User: What makes the surface of this protein hard for an antibody to hold?

Model: It mixes two kinds of chemistry. The target is an eCIS core domain-containing protein from Bacteroidota, and the site is mostly helical. One part carries acidic side chains that want hydrogen bonds or positive charge. Beside it lies a stretch of alanine and leucine, which offers little except shallow nonpolar packing. A binder has to serve both at once.

User: Here are the two sequences to work from.
Target: MNYFRIKENSFIARLAAGKLRAKNVAMVIGRTIYLYGVTSPAFLADEHWVRHELKHIEQYQRYGVLKFLFKYLVQSIKHGYYNNPLEKEARAAENDAAILARFVLKPKDQGQV
Starting antibody, heavy and light variable domains: VH: QVQLVQSGSEVKKPGASVKVSCKASGYTFTNFSLSWVRQAPGQGLEWMGWIGVVRGTAKYGNNLQGRVTVTTDTSTATAYMEVRSLTSDDTAVYYCARRGKTLEDPTMEVWGQGTLVTVSS VL: DVVMTQSPLSLPVTLGQPASISCRSSQSLQYNADNIFLNWFQQRPGQSPRRLIYKGSNRDSGVPDRFSGSGSGTTFTLKISRVEAEDVGIYYCMQSLQYPFTFGQGTKVEIK

Co-folded model of the target and the binder:
Amino acid sequence: MNYFRIKENSFIARLAAGKLRAKNVAMVIGRTIYLYGVTSPAFLADEHWVRHELKHIEQYQRYGVLKFLFKYLVQSIKHGYYNNPLEKEARAAENDAAILARFVLKPKDQGQV
Amino acid sequence: QVQLVQSGSEVKKPGASVKVSCKASGYTFTNFSLSWVRQAPGQGLEWMGWIGVVRGTAKYGNNLQGRVTVTTDTSTATAYMEVRSLTSDDTAVYYCARRGKTLEDPTMEVWGQGTLVTVSS
Amino acid sequence: DVVMTQSPLSLPVTLGQPASISCRSSQSLQYNADNIFLNWFQQRPGQSPRRLIYKGSNRDSGVPDRFSGSGSGTTFTLKISRVEAEDVGIYYCMQSLQYPFTFGQGTKVEIK
């Protein structure tokens, strides 16, 4: 069974929110969704947002972390953020209720602390 | 004591707009998405759309795109649905509904009392 | 869109007897054994809809155990083991696999 984790009040997500001038941000690195400006319960209640970010986790698993980051950057330069094929795929996943069935949310720090 | 309390019934002429409010209480408003469902007299239920409260992003049913706007006001814990360019086919009871509590339950667990909108010439 | 077809559309019942409502989808609503995207709603006369069953067979809080949901793939059933007077109303199935969510036509349950 695939899994994901959430980290609230992330410094990396805060930097992204500042650069994007966004009040709230969710960003994926590996299997972890980093939040800024939104609590875990509020993020999880937005099922389209959750599905979008879970697709990015699947993309990380397809390419590996470094290769995905490189590919994401290249595609964003070529096509812009909105038309980045990786973002198009994530937006298409927003209508896929079954994607969540492929994942289990792990308690973030129970196994790490 | 989770409640969704909707605005009162309305009578409109064809071509007008209507805005229905849905005030939430008894839970943290930003922790749940909302759906809108309508029911024409003597007819079944039609899902109209959905809104994620934090981002304010919405999804709509295919037959309603372009005429329907759903919004929220987090400071008053109130959701709104506006239908523009009304026709007699829009006469219905309109419901707001909140999703379930768990990640796996995005469907309408809690319902408002409904708002009758009558469109007549 | 996923098409939901209910049968029967009208169901006269006798108090104390079982009742059964069928729902069929145009595509599978079952991802695996635990992930079934089928829900049941009840609408009593003059009232808002009330959810009875979610994820195929899970009863909502406060729903009597005489209501049960079953089925898999594309075919689903809501059963009432012993009909009571308060069970009069219209019952709808709804798929939650993909947007837009879609309902069956409804089954009107009436006491004979």
């Amino acid at each position: 069974m695939n899994y994901f984790r959430i980290k609230e009040n992330s410094f990396i997500a805060r930097l992204a929110a500042g650069k994007l001038r966004a009040k709230n941000v969710a960003m994926v690195i590996g299997r972890t969704i980093y939040l800024y400006g939104v609590t875990s319960p509020a993020f999880l209640a937005d099922e389209h947002w959750v599905r979008h970010e879970l697709k990015h986790i699947e993309q990380y698993q397809r390419y590996g972390v470094l290769k995905f980051l490189f590919k994401y950057l290249v595609q964003s330069i070529k096509h812009g953020y909105y038309n980045n094929p990786l973002e198009k795929e994530a937006r298409a996943a927003e209508n896929d209720a079954a994607i969540l069935a492929r994942f289990v949310l792990k308690p973030k720090d129970q196994g790490q602390v | 004591q989770v409640q969704l309390v909707q605005s009162g019934s309305e009578v409109k002429k064809p071509g007008a707009s209507v805005k229905v409010s849905c005030k939430a209480s008894g839970y943290t408003f930003t922790n749940f998405s909302l759906s809108w469902v309508r029911q024409a007299p003597g007819q079944g239920l039609e899902w109209m759309g959905w809104i994620g409260v934090v981002r304010g992003t919405a999804k709509y049913g295919n037959n309603l795109q372009g005429r329907v706007t759903v919004t929220t006001d987090t400071s008053t814990a109130t959701a709104y649905m506006e239908v523009r360019s009304l026709t007699s086919d829009d006469t219905a009871v309109y419901y707001c509904a909140r999703r379930g509590k768990t990640l796996e339950d995005p469907t309408m667990e809690v319902w408002g009392q409904g708002t009758l909108v009558t469109v007549s010439s | 869109d996923v098409v939901m077809t209910q049968s029967p559309l009208s169901l006269p019942v006798t108090l104390g007897q079982p009742a059964s409502i069928s729902c069929r989808s145009s595509q599978s609503l079952q991802y695996n054994a635990d992930n079934i995207f089928l829900n049941w709603f009840q609408q009593r006369p003059g009232q808002s809809p009330r959810r009875l069953i979610y994820k195929g067979s899970n009863r909502d809080s406060g729903v009597p155990d005489r209501f049960s949901g079953s089925g898999s793939g594309t075919t689903f059933t809501l059963k009432i083991s012993r009909v009571e007077a308060e069970d009069v109303g219209i019952y709808y199935c709804m798929q939650s696999l993909q947007y837009p969510f879609t309902f069956g036509q409804g089954t009107k349950v009436e006491i004979k």
What is known about how they meet?

Model: Everything here is modelled: both the structures and the verdicts on binding come from computation, not from experiment. Residues are numbered sequentially along each chain. In the starting model, the heavy chain covers the acidic part. Ser33, Trp50 and Arg99 all engage target Glu47, while Arg55 pairs with target Asp46. The light chain lies over the alanines, with Tyr31 and Phe37 on target Ala98. The starting design is the first current lead.

User: Take heavy T107V first, near the end of CDR-H3. What does it do?

Model: This edit is predicted to boost binding, so the variant becomes the current lead. Neither Thr107 nor Val107 has a steady contact with the target. The swap trades a hydroxyl for a methyl group at similar size, but the contacts do not show why that helps.

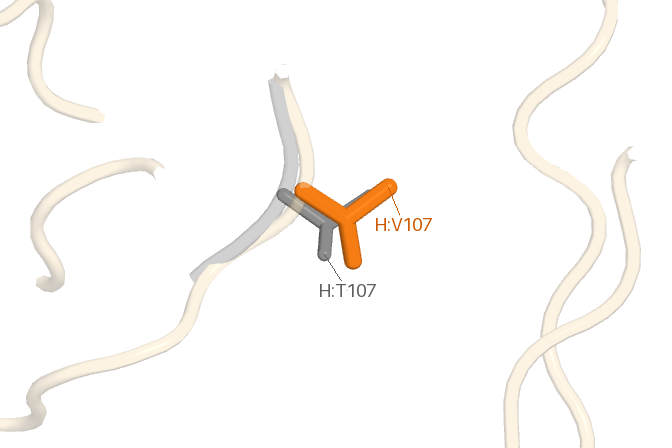
Heavy T107V, with the old side chain in gray and the new one in orange; no target residue, which would be blue, is close enough to be drawn. These views use one predicted model apiece and draw its polar contacts as dashes; the text follows the consensus of the predictions, so the two can differ.

User: On that lead, heavy V54L in CDR-H2 adds a single carbon. Does it matter?

Model: Computed binding goes down sharply, and the lead stays as it was. Val54 packs against target Val38 and Ala42. With Leu54 the model no longer places the complex reliably, so its new contacts cannot be read. Leucine is just as nonpolar as valine, so the likelier problem is its extra size.

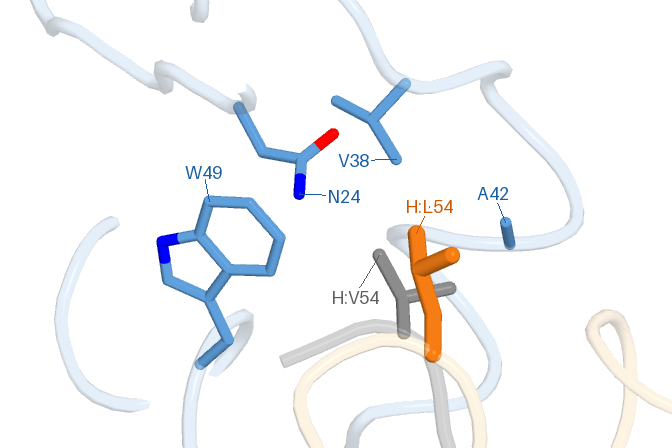
Heavy V54L beside target Asn24, Val38, Ala42 and Trp49.

User: And heavy S33I, in CDR-H1?

Model: Much worse binding is predicted for this variant, and it is set aside. Ser33 hydrogen-bonds to target Glu47. Isoleucine has no polar group in its side chain to replace that bond, which probably leaves the acid poorly served. The modelled complex loses its dependable arrangement as well.

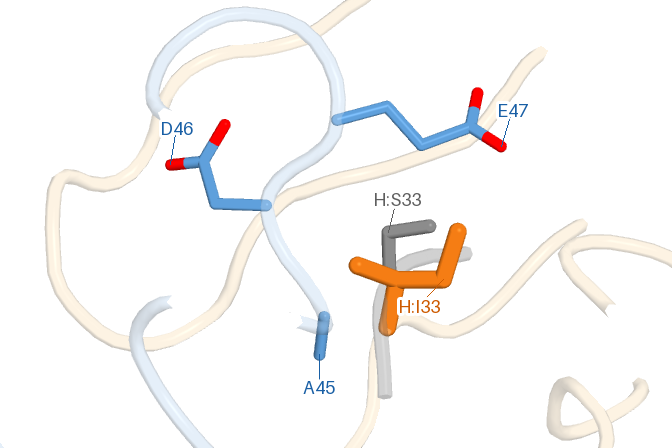
Heavy S33I beside target Ala45, Asp46 and Glu47.

User: Now the light chain: Y31W in CDR-L1, one aromatic for another.

Model: The edit is computed to be strongly unfavorable, so Tyr31 remains. It packs on target Ala98, Ala101 and Arg102. Tryptophan is also aromatic, but it is bulkier and lacks tyrosine's hydroxyl, and either difference could be the cause. No trustworthy pose emerges to decide between them.

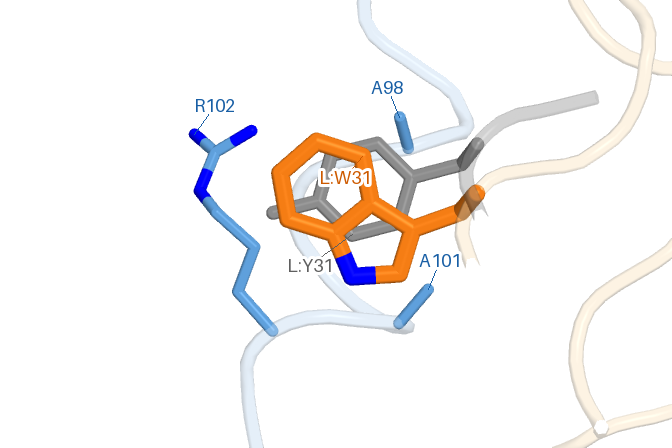
Light Y31W beside target Ala98, Ala101 and Arg102.

User: Back on the heavy chain, what about R55F in CDR-H2?

Model: It is expected to reduce affinity by a large margin, and the lead is unchanged. Arg55 forms a salt bridge with target Asp46 and packs on target Trp49. Phenylalanine could in principle stack on a tryptophan, but it has no charge to offer the aspartate. That loss is the probable reason, though the model gives no firm placement to confirm it.

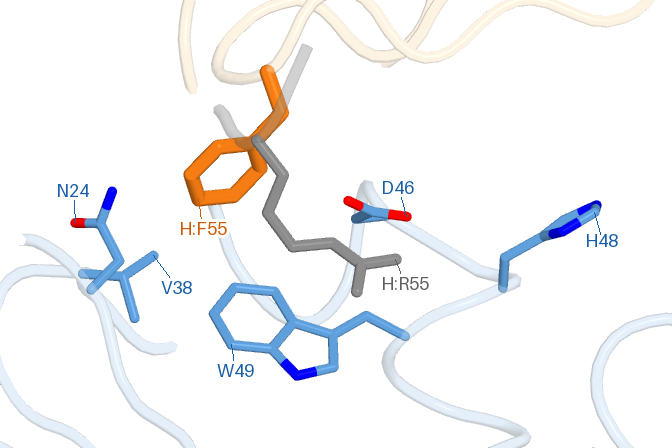
Heavy R55F beside target Asn24, Val38, Asp46, His48 and Trp49.

User: Light L97F, in CDR-L3, puts a larger nonpolar side chain next to the alanines. How does it fare?

Model: This variant is predicted to bind worse, so Leu97 is kept. The backbone of residue 97 hydrogen-bonds with the backbone of target Ala97 both before and after the edit, and Phe97 even adds packing on target Ala98. The listed contacts therefore do not explain the loss.

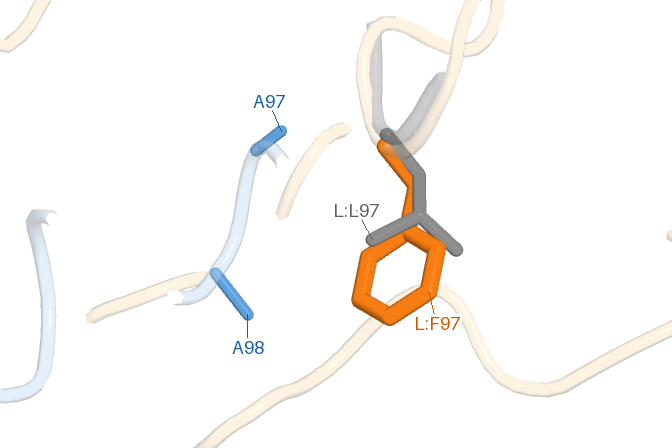
Light L97F beside target Ala97 and Ala98.

User: Heavy E104L in CDR-H3 swaps a charged side chain for a nonpolar one. Is that an improvement?

Model: No: binding is predicted to be far weaker, and the edit is not carried forward. Glu104 only grazes target Leu100. Leucine looks like a natural partner for another leucine, yet the modelled complex becomes unreliable. With so little contact beforehand, the interface offers no clear reason.

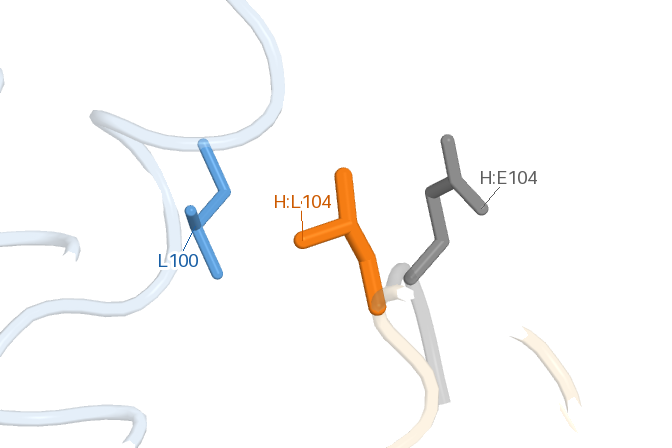
Heavy E104L beside target Leu100.

User: What if light Leu97 becomes histidine instead, L97H?

Model: Computed binding stays about the same, which is no reason to replace the lead. The backbone hydrogen bond with target Ala97 is no longer seen, and His97 makes only marginal contact with target Asn95 and Ala97. Since the prediction hardly moves, that bond may contribute little by itself.

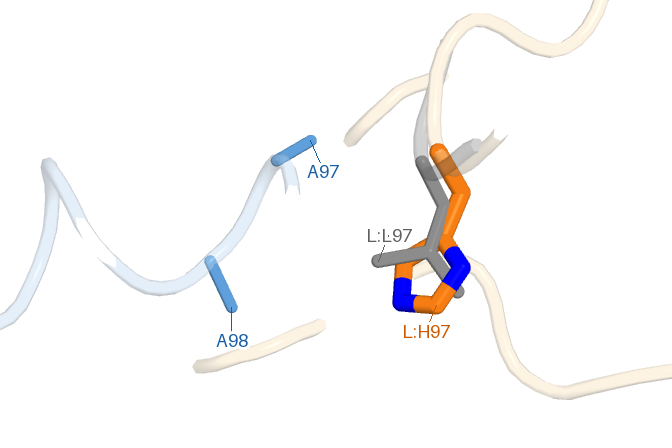
Light L97H beside target Ala97 and Ala98.

User: Next, heavy P106Y, in CDR-H3.

Model: The edit is computed to be favorable, and this variant becomes the current lead. Pro106 packs on target Glu47, and so does Tyr106. The contact partner is unchanged, but tyrosine brings a larger aromatic surface and a hydroxyl, which may suit a place where acidic and nonpolar residues meet.

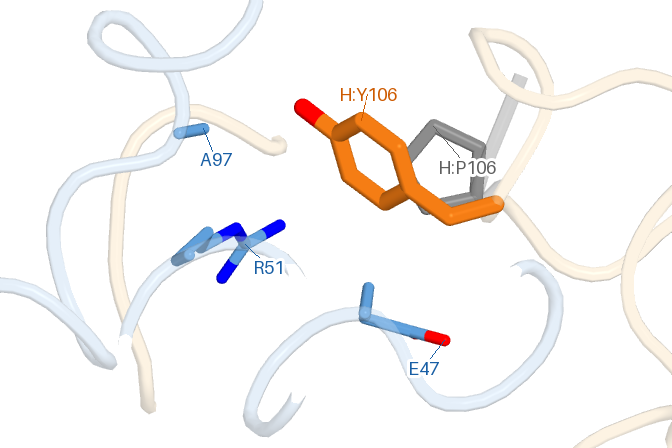
Heavy P106Y beside target Glu47, Arg51 and Ala97.

User: With Tyr106 in place, consider heavy G52W in CDR-H2.

Model: A large drop in affinity is expected, so Gly52 stays. It has no side chain beyond a hydrogen and only brushes target Asp46. Tryptophan is the bulkiest residue available, and there is probably no room for it so close to the target. The model finds no dependable pose with it.

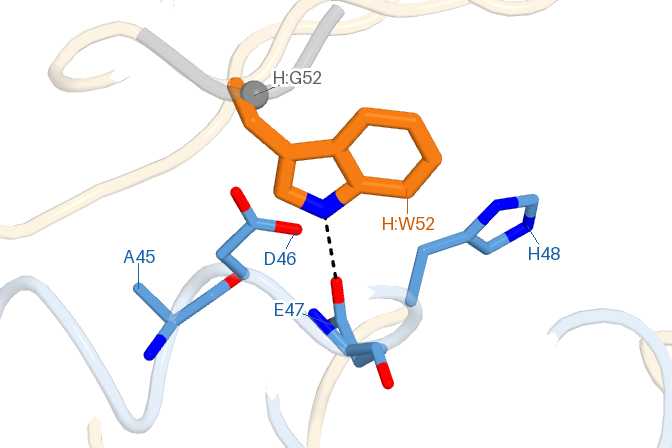
Heavy G52W beside target Ala45, Asp46, Glu47 and His48.

User: Could another large side chain do the work of heavy Tyr106? Try Y106M.

Model: It is predicted to diminish binding severely, and the lead keeps its tyrosine. Tyr106 packs on target Glu47. Methionine is long and nonpolar, but it has neither the aromatic ring nor the hydroxyl, so bulk alone seems not to be enough here. The pose is again too uncertain to show what replaces the old contact.

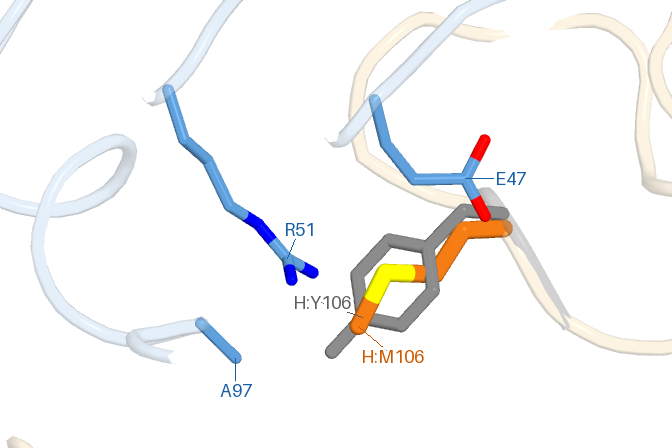
Heavy Y106M beside target Glu47, Arg51 and Ala97.

User: Heavy L103Y, also in CDR-H3?

Model: Little change is predicted, so the lead stands. Leu103 packs on target Leu44 and Leu100. Tyr103 keeps both, adds packing on target Phe4 and Leu105, and its side chain hydrogen-bonds to the backbone of Leu105. Heavy Tyr106 also gains contact with target Ala97 and Leu100, while light Phe37 loses target Ala98. The gains may be offset by that loss, or by costs the contacts do not show.

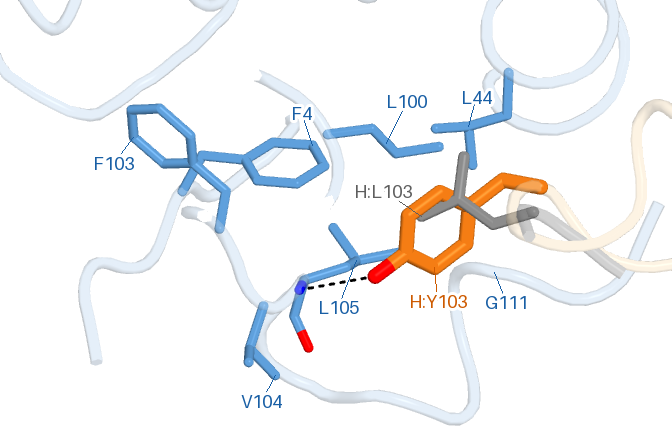
Heavy L103Y beside target residues including Phe4, Leu44, Leu100 and Leu105.

User: Return to heavy Arg55, this time with histidine: R55H.

Model: This variant is predicted to bind far worse, and arginine stays. His55 still packs on target Trp49, but the salt bridge with target Asp46 is gone. Histidine is mostly uncharged at neutral pH, so a weaker answer to the aspartate is the likely cause. A new contact between heavy Phe32 and target Val113 does not make up for it.

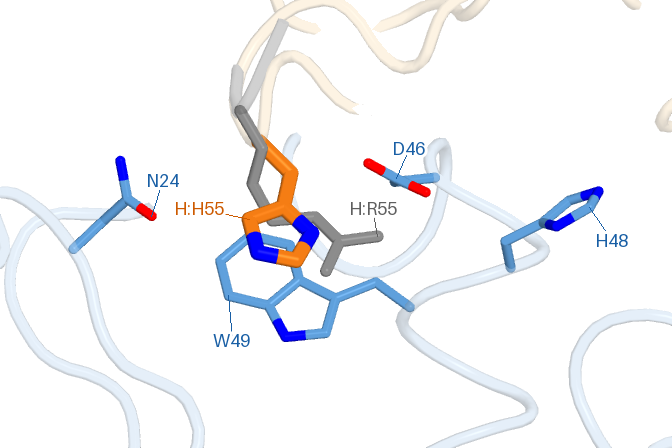
Heavy R55H beside target Asn24, Asp46, His48 and Trp49.

User: Then light Y31T, a smaller residue that keeps a hydroxyl?

Model: Computed binding goes down, so Tyr31 is retained. Tyr31 reaches target Ala98, Ala101 and Arg102, whereas Thr31 packs only on Ala98. The smaller side chain probably covers too little of the surface, and keeping a hydroxyl does not rescue it.

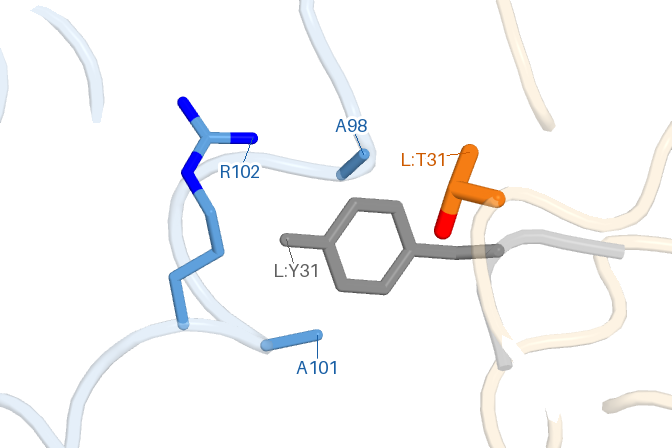
Light Y31T beside target Ala98, Ala101 and Arg102.

User: Light F101A, in CDR-L3, removes a whole aromatic ring. What follows?

Model: It is expected to enhance affinity, and the variant takes over as the current lead. Neither Phe101 nor Ala101 of the light chain steadily touches the target, but contacts shift nearby. Heavy Tyr106 now packs on target Ala97, light Leu97 packs on target Ala98, and the backbone of light Tyr99 hydrogen-bonds with that of target Asn95. Removing the bulk may let these neighbors settle closer.

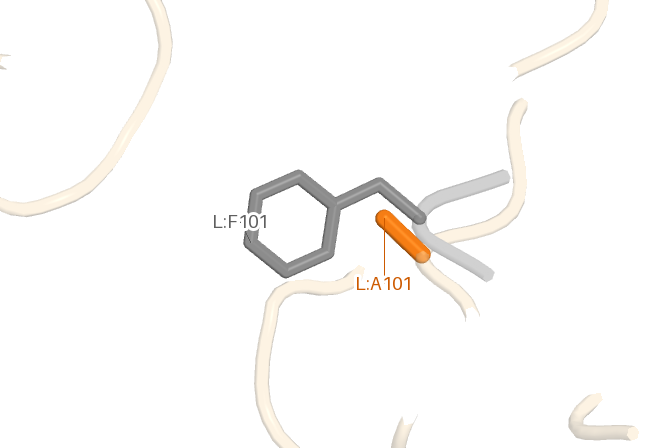
Light F101A, at a position where no target residue is close enough to be drawn.

User: And on this lead, heavy R99Y in CDR-H3?

Model: The edit is computed to be highly unfavorable and is not adopted. Arg99 forms a salt bridge with target Glu47, packs on target Ala45, and its side chain hydrogen-bonds to that residue's backbone. Tyr99 of the heavy chain merely grazes Glu47. The hydrogen bonds from heavy Ser33 and Trp50 to Glu47 disappear too, as does Tyr106's packing on Ala97. Light Tyr99 gains a hydrogen bond to Glu47, but losing the positive charge probably costs more.

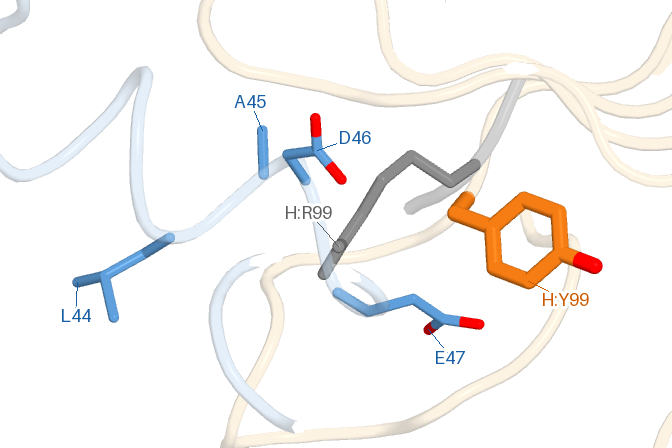
Heavy R99Y beside target Leu44, Ala45, Asp46 and Glu47.

User: Which design comes out best overall?

Model: The one carrying heavy T107V + P106Y and light F101A, each of which is predicted to help when it is added. Together they are predicted to bind far better than the starting design, with a confidently modelled interface. In that model heavy Lys59 also forms a salt bridge with target Glu94.
Final design: VH: QVQLVQSGSEVKKPGASVKVSCKASGYTFTNFSLSWVRQAPGQGLEWMGWIGVVRGTAKYGNNLQGRVTVTTDTSTATAYMEVRSLTSDDTAVYYCARRGKTLEDYVMEVWGQGTLVTVSS VL: DVVMTQSPLSLPVTLGQPASISCRSSQSLQYNADNIFLNWFQQRPGQSPRRLIYKGSNRDSGVPDRFSGSGSGTTFTLKISRVEAEDVGIYYCMQSLQYPATFGQGTKVEIK

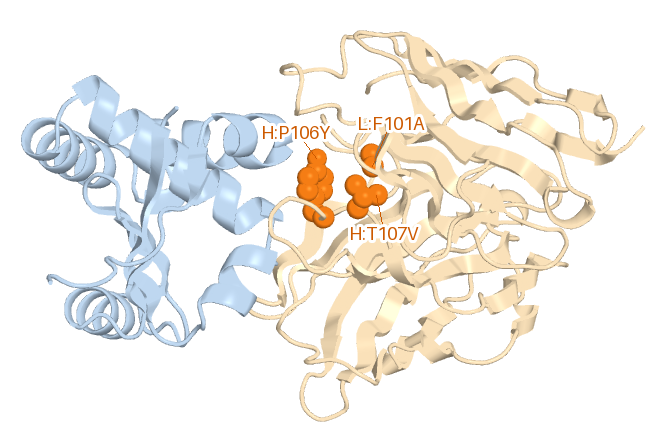
The whole final complex, with the target in pale blue, the binder in pale orange, and the side chains that differ from the start as orange spheres.

User: So what does this target want from a binder?

Model: The predictions favor answering its acids first. Arginine at heavy 55 suits target Asp46, and neither phenylalanine nor histidine replaces it. Arginine at heavy 99 suits target Glu47, where tyrosine falls short. A small hydroxyl residue, serine, is favored over isoleucine at heavy 33, also facing Glu47.

Over the nonpolar stretch, fit matters more than bulk. Valine at heavy 54 is preferred to leucine, and tyrosine at light 31 to both a larger and a smaller residue. Tyrosine is the best of three residues tried at heavy 106. Heavy 103 tolerates leucine or tyrosine, and light 97 takes leucine or histidine but not phenylalanine.

What to avoid is bulk at heavy Gly52, loss of charge at the two arginines, and leucine in place of heavy Glu104, though the reason for that last one is unclear. Positions that do not touch the target still deserve attention: heavy T107V and light F101A are both predicted to help, the first without an explanation in the contacts. Heavy Trp50 and Lys59 and light Asn35 and Phe37 also contact the target in the model, but no edit tests them, so their importance remains an inference.